Scientist: This site poses a mixed chemical problem. The target, a DUF596 domain-containing protein from Betaproteobacteria, presents a greasy loop, F14 to W17, beside helices lined with small residues such as G20, S23 and A24. Polar and charged groups sit close by: S19, R11, E92 and K93. A binder has to cover the grease without leaving those groups unpaired. These are the sequences.

Target: MKIDHIEDILRCSFGLWISGLFSAISGWNSGITFQEQREAFFGLLEQLLNEGKIKFCPPNEFWREGYDVWDADADTILEYLRSRWPIGASSEKDVSLTNYFYDMPAILWVAPDGTLHGS

Starting binder, 68 residues: SELKNKIIEFIQDKVVKNPGSLEEQAEIFVEEFGGSKEIKEELKKLEESVKYNYLLSYFIEKALKLIQ

Computed backbone of the complex, before any changes:
């Protein structure tokens, strides 16, 4: 993975929607291509899932107080997310990408005390 | 809430992308959204959700100060 400012990207994304993480990657890495941004995005998700720093709500649920946690391994979650990526998307402003992020399972950020945070 | 969503959209578009000046972004936020009680309440709720996000905590603190 060839991106800089990973610590800053993660710190500024904590607690927000998953689309904020995607946006932060390009905001902190001037000149990154959309394809590189996508690869970095999924690479970061894999790293965070494996480290236990994020979890997801189950598919077809919105984040809400009293949420459920998707009880699946990282590979299962990542395959679900990758398989739904819109083939024709080429920019952060594409409607297909906006819809993809809207339909994604909600991300839950794991705080240092083990509590889960989302928006 | 539609207001919450608009606030998060602003933050994700303007603030998380290595903004240069969080103080300037807070000023722009307050100019765009105003300083109503409803805005203040939504910012305080968001502050709890992002309390480990020091960049956003700083942004929200500055915005709340401008509203007061």
């Amino acid at each position: 993975m060839k991106i800089d400012h990973i610590e800053d990207i993660l710190r500024c994304s904590f607690g927000l929607w998953i689309s904020g993480l995607f946006s932060a990657i390009s905001g902190w890495n001037s000149g990154i291509t959309f394809q590189e941004q996508r690869e970095a995005f999924f690479g970061l998700l894999e790293q965070l899932l494996n480290e236990g720093k994020i979890k997801f709500c189950p598919p077809n649920e919105f984040w809400r107080e009293g949420y459920d946690v998707w009880d699946a391994d990282a590979d299962t979650i990542l395959e679900y997310l990758r398989s739904r990526w819109p083939i024709g998307a080429s920019s952060e402003k594409d409607v297909s990408l906006t819809n993809y992020f809207y339909d994604m399972p909600a991300i839950l950020w794991v705080a240092p005390d083990g509590t889960l945070h989302g928006s | 809430s539609e207001l919450k969503n608009k606030i998060i959209e602003f933050i994700q578009d303007k603030v998380v992308k290595n903004p240069g000046s969080l103080e300037e972004q807070a000023e722009i936020f307050v100019e765009e959204f105003g300083g109503s009680k409803e805005i203040k309440e939504e910012l305080k709720k968001l502050e709890e959700s992002v309390k480990y996000n020091y960049l956003l905590s700083y942004f929200i603190e500055k915005a709340l100060k401008l509203i007061q």

How does the starting binder meet that surface?

Colleague: In the model, binder helix 1 lays N5 and I8 against the target's W17, while Q12 hydrogen-bonds to S19 and to the backbone of W17. In the loop after it, K17 forms a salt bridge with the target's E92. Further along, Y52 covers F14 and A111, and N53 hydrogen-bonds to the backbone of R11, C12 and F14. Everything here, poses and outcomes alike, is a model's prediction; no experiment has tested any of it.

Scientist: Trial 1 makes the mutation V16L, in the loop after helix 1. What happens?

Colleague: It is predicted to be harmful, so the parent sequence stays as it is. V16 touches the target's C12 and A24, and its backbone hydrogen-bonds to W28. The model doesn't settle on a pose for the leucine variant, so the contacts can't say why it falls behind.

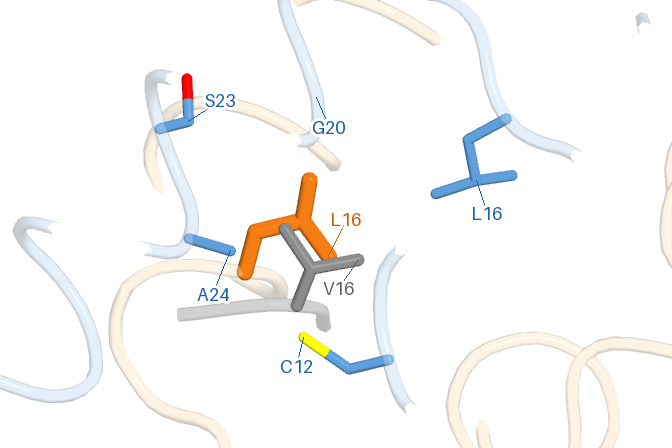
Close-up of V16L in trial 1, old side chain gray and new one orange, with the target's C12, L16, G20, S23 and A24 in blue. Only one of the repeated predictions is pictured each time, with dashes for its possible hydrogen bonds; only those that persist from model to model count as bonds in the text.

Scientist: Trial 2 pairs V16L with Y52E, in the loop before the last helix. And this one?

Colleague: The pair is predicted to be strongly harmful, and the parent sequence is kept. Y52 lies against the target's F14, A111, P112 and H117 and hydrogen-bonds to D113. The variant's pose is unreliable, but V16L alone costs less, so Y52E probably adds harm. A likely reason is that glutamate trades an aromatic ring for a negative charge, close to the target's own D113.

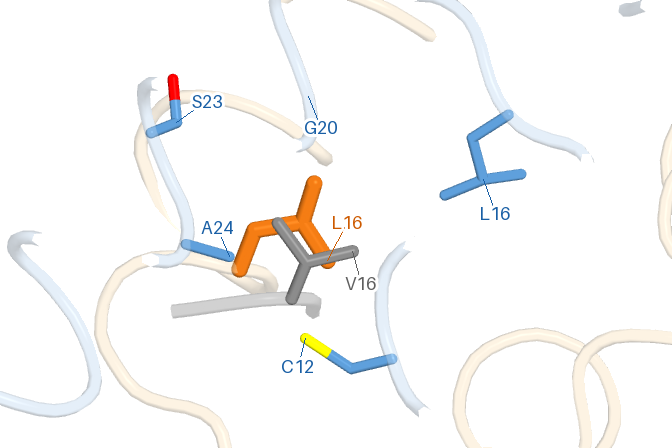
Close-up of V16L in trial 2, with the target's C12, L16, G20, S23 and A24.

Scientist: Trial 3 is K17D, in the same loop as V16. How does it fare?

Colleague: This mutation, on its own, is predicted to be strongly harmful; the parent sequence is unchanged. K17 pairs with the target's E92 and rests on S23 and G27. No dependable pose comes out for D17, but aspartate would probably set a negative charge near E92, where a positive one had been.

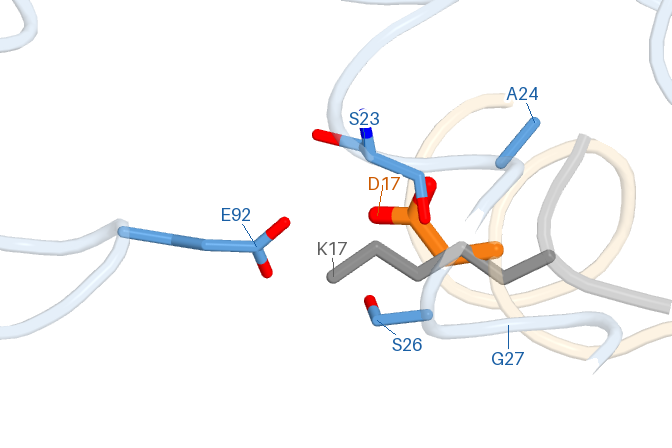
Close-up of K17D in trial 3, with the target's S23, A24, S26, G27 and E92.

Scientist: Trial 4 combines Q12D, on helix 1, with V16L. What is the verdict?

Colleague: Together they are predicted to be helpful, and both mutations enter the parent sequence. D12 hydrogen-bonds to the target's W17 and S19, and L16 now reaches C12, L16, G20 and S23. I11 and L46 also come to rest on W17, although N5 lets go of it. V16L alone does badly, so the gain depends on Q12D or on the combination; Q12D is never tried alone. The larger leucine probably covers more of the greasy surface once the pose holds.

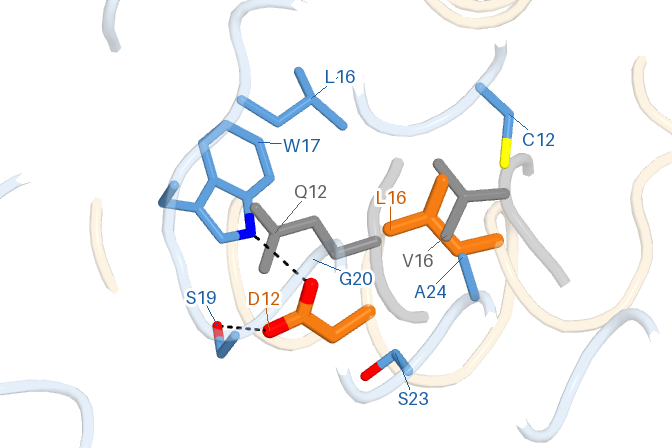
Close-up of Q12D and V16L in trial 4, with the target's C12, L16, W17, S19, G20, S23 and A24.

Scientist: Trial 5 tests D12E with N53D. Does the longer acid work, alongside a new acid at 53?

Colleague: No, the pair is predicted to be strongly harmful, and the parent sequence stands. Before the change, D12 bonds to the target's W17 and S19, and N53 to the backbone of C12 and F14. The variant's pose can't be trusted, and the two effects can't be separated. One possible factor is that N53D puts a charge where a neutral amide had been bonding.

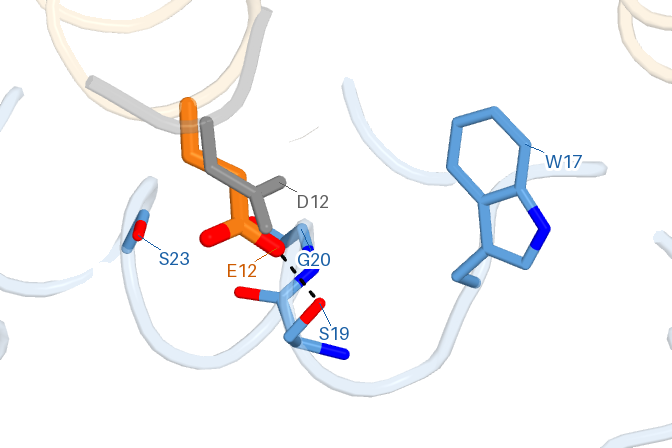
Close-up of D12E in trial 5, with the target's W17, S19, G20 and S23.

Scientist: Trial 6 is S49A, on helix 3. What does that do?

Colleague: S49A is predicted to be harmful, and the parent sequence keeps its serine. S49 hydrogen-bonds to the target's S119; A49 only grazes G118 and S119. Alanine's side chain can't form a hydrogen bond, which probably accounts for some of the loss.

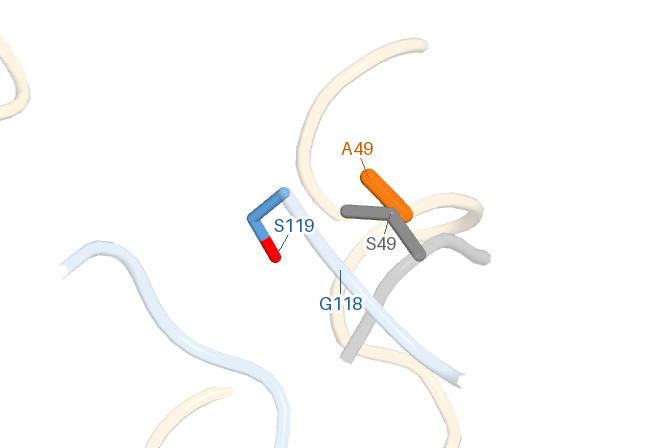
Close-up of S49A in trial 6, with the target's G118 and S119.

Scientist: Trial 7 brings K17I and P19A together, both in the loop after helix 1. The outcome?

Colleague: Strongly harmful, by prediction, so neither is carried forward. K17 holds its salt bridge to the target's E92, and P19 sits against W28. The new pose is uncertain. Isoleucine has no charge to offer E92, which may matter, but P19A could share the blame.

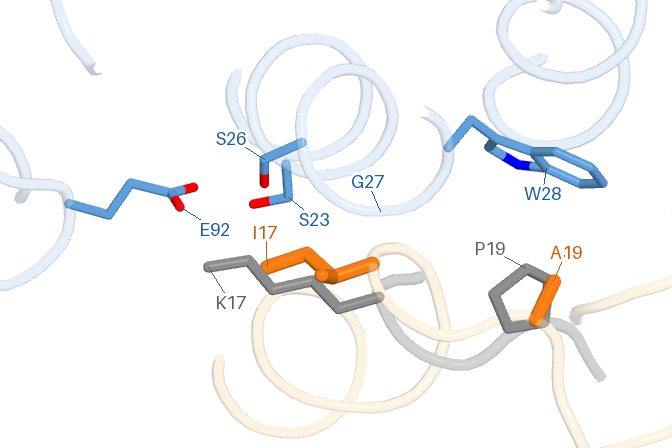
Close-up of K17I and P19A in trial 7, the variant laid onto the earlier design's pose, with the target's S23, S26, G27, W28 and E92.

Scientist: Trial 8 returns to D12E, now with P19A. Any different?

Colleague: This pair is predicted to be harmful, though less severely than trial 5, and the parent sequence remains. E12 keeps the hydrogen bonds to the target's W17 and S19, so losing them is not the explanation. A19 has no steady contact, whereas P19 rested on W28. Elsewhere, L46 leaves W17 and S49 loses its bond to S119. Which mutation is responsible stays open.

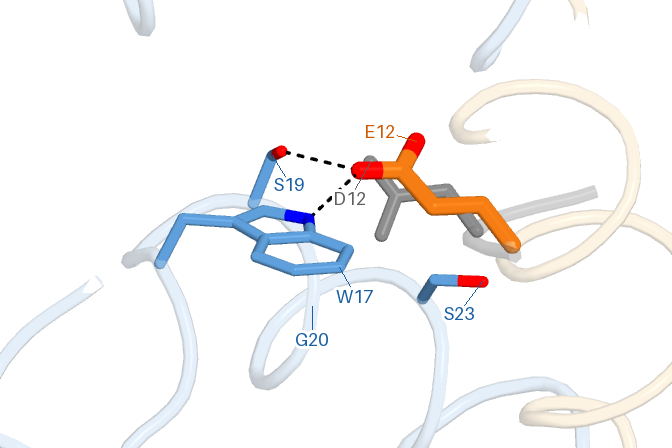
Close-up of D12E in trial 8, with the target's W17, S19, G20 and S23.

Scientist: Trial 9 repeats K17D, this time with D12 and L16 in place. Does the new background change anything?

Colleague: It doesn't: K17D is again predicted to be strongly harmful, and K17 stays in the parent sequence. Lysine's salt bridge with the target's E92 is again what is at stake. The pose is unclear once more, but the same charge clash is the likeliest reading.

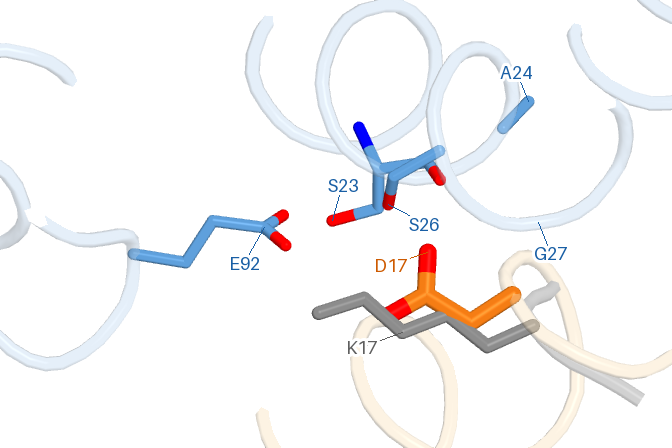
Close-up of K17D in trial 9, the variant laid onto the earlier design's pose, with the target's S23, A24, S26, G27 and E92.

Scientist: Trial 10 changes two helix 1 residues, I8L and I11W. What comes of it?

Colleague: The two are predicted to be strongly harmful together, and the parent sequence holds. Both isoleucines lie on the target's W17. With no reliable pose, the contacts give no reason; the much bulkier tryptophan may simply not fit.

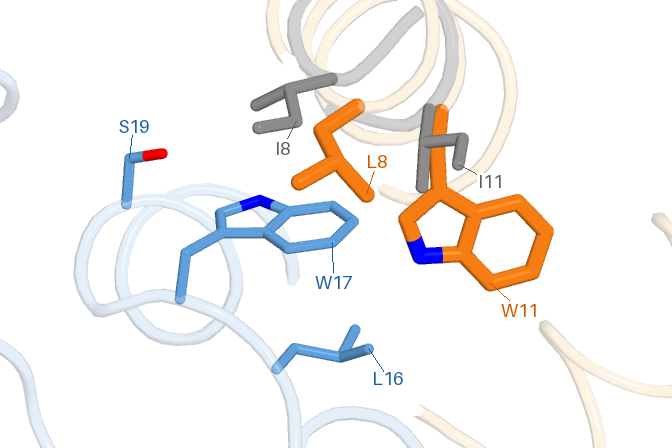
Close-up of I8L and I11W in trial 10, the variant laid onto the earlier design's pose, with the target's L16, W17 and S19.

Scientist: Trial 11 keeps I8L but joins it to L16M. Is that gentler?

Colleague: It is not; the prediction is strongly harmful, and the parent sequence is retained. Yet L8 still touches the target's W17, and M16 still covers C12, L16, G20 and S23, adding A24. The losses are at other positions: K17 leaves G27, L46 leaves W17, and S49 drops its bond to S119. Those changes hardly explain so large an effect.

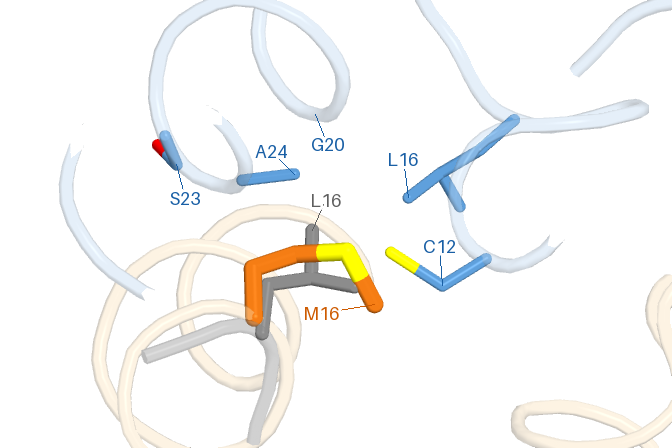
Close-up of L16M in trial 11, with the target's C12, L16, G20, S23 and A24.

Scientist: Trial 12 pairs K17E with S21A. How does it rank?

Colleague: The pair is predicted to be strongly harmful, so the parent sequence goes on unchanged. S21 has no steady contact with the target, while K17 has the salt bridge to E92. The pose is doubtful, but glutamate would bring the same wrong charge as aspartate, so K17E is the likelier culprit.

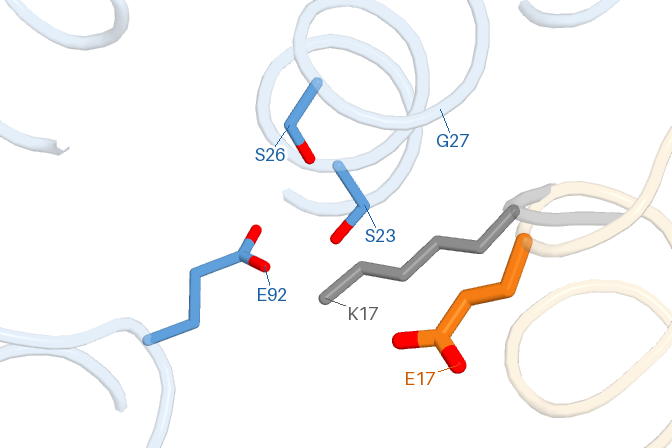
Close-up of K17E in trial 12, with the target's S23, S26, G27 and E92.

Scientist: Trial 13 is L55Y, on the last helix. What does the ring do there?

Colleague: L55Y is predicted to be helpful and joins the parent sequence. L55 touches only the target's C12; Y55 reaches R11, C12 and W28. The larger aromatic side chain probably covers more surface, enough to outweigh a lost salt bridge between the binder's D13 and the target's K93.

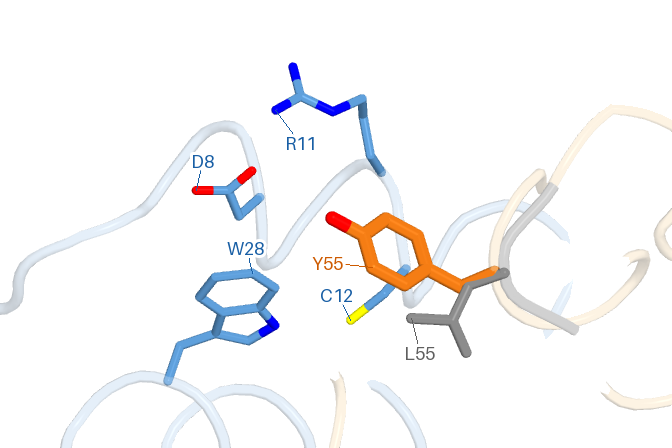
Close-up of L55Y in trial 13, with the target's D8, R11, C12 and W28.

Scientist: Trial 14 sets L16K beside L56I. And the result?

Colleague: As a pair they are predicted to be strongly harmful, and the parent sequence keeps both leucines. L16 sits among the target's C12, L16, G20 and S23, and L56 touches L16 as well. No firm pose emerges. A charged lysine probably suits that greasy spot poorly, though L56I isn't ruled out as a cause.

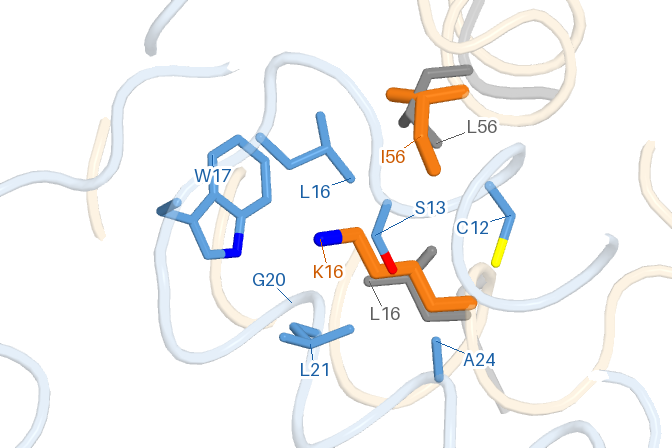
Close-up of L16K and L56I in trial 14, the variant laid onto the earlier design's pose, with the target's C12, S13, L16, W17, G20, L21 and A24.

Scientist: Trial 15 is E9L, on helix 1. What does it change?

Colleague: E9L is predicted to be helpful, and the parent sequence takes it up. That is hard to read locally: E9 hydrogen-bonds to the target's Y102, while L9 has only a slight contact with T98. The gains appear elsewhere, with Y52 meeting A111 and N53 adding F14 and a bond to the backbone of R11. Why a change at 9 would bring them, the contacts don't show.

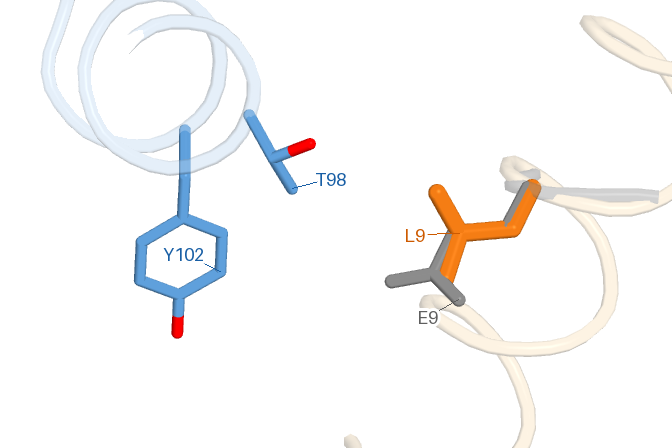
Close-up of E9L in trial 15, with the target's T98 and Y102.

Scientist: Trial 16 joins N5F, on helix 1, with Y54E, on the last helix. Where does that land?

Colleague: The pair is predicted to be helpful, and both mutations are carried forward. N5 has only a faint contact with the target's Y102, whereas F5 lies against T98 and Y102, probably because an aromatic ring offers more greasy surface. Y54 has no steady contact, and E54 just brushes R11. F5 makes the clearer new contact, but the two are never separated.

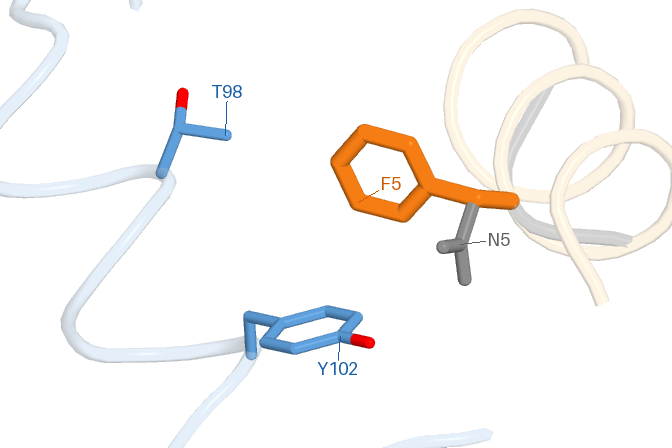
Close-up of N5F in trial 16, with the target's T98 and Y102.

Scientist: Which design is best overall?

Colleague: The one from trial 16, predicted to be far better than the start. It carries N5F, E9L, Q12D, V16L, Y54E and L55Y.

Final binder: SELKFKIILFIDDKVLKNPGSLEEQAEIFVEEFGGSKEIKEELKKLEESVKYNEYLSYFIEKALKLIQ

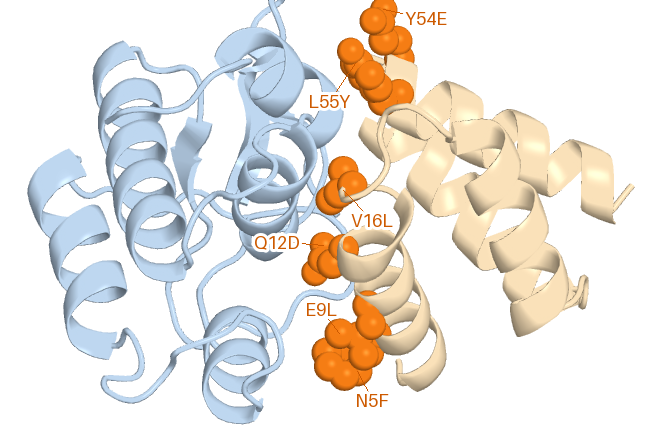
The whole final complex, target pale blue and binder pale orange, with the side chains that differ from the start as orange spheres.

Scientist: So what does this target want from a binder?

Colleague: The predictions favor greasy side chains around the target's W17 and L16: I8, I11 and L46 on the first, L16, V50 and L56 on the second. Leucine at 16 does well only beside D12, and the pairs that put lysine or methionine there do badly.

The clearest rule is at 17, which needs a positive charge to meet the target's E92. Aspartate fails there alone, twice, and glutamate and isoleucine fail in pairs.

Position 12 favors a short acid that bonds to the target's W17 and S19; glutamate does worse, but only in pairs. Position 49 wants a small side chain that can hydrogen-bond, so serine over alanine. N53 is best left as an amide facing the target's backbone, though N53D is tested only alongside D12E.

Aromatic rings suit 52, against the target's F14 and A111, and 55, against R11, C12 and W28. Phenylalanine at 5 looks good near T98 and Y102, with the credit shared with Y54E. Leucine at 9 is favored for reasons the contacts leave unclear.

What to avoid, then, is negative charge near E92, charge within the greasy patch, and loss of the polar side chains that pair with the target around it.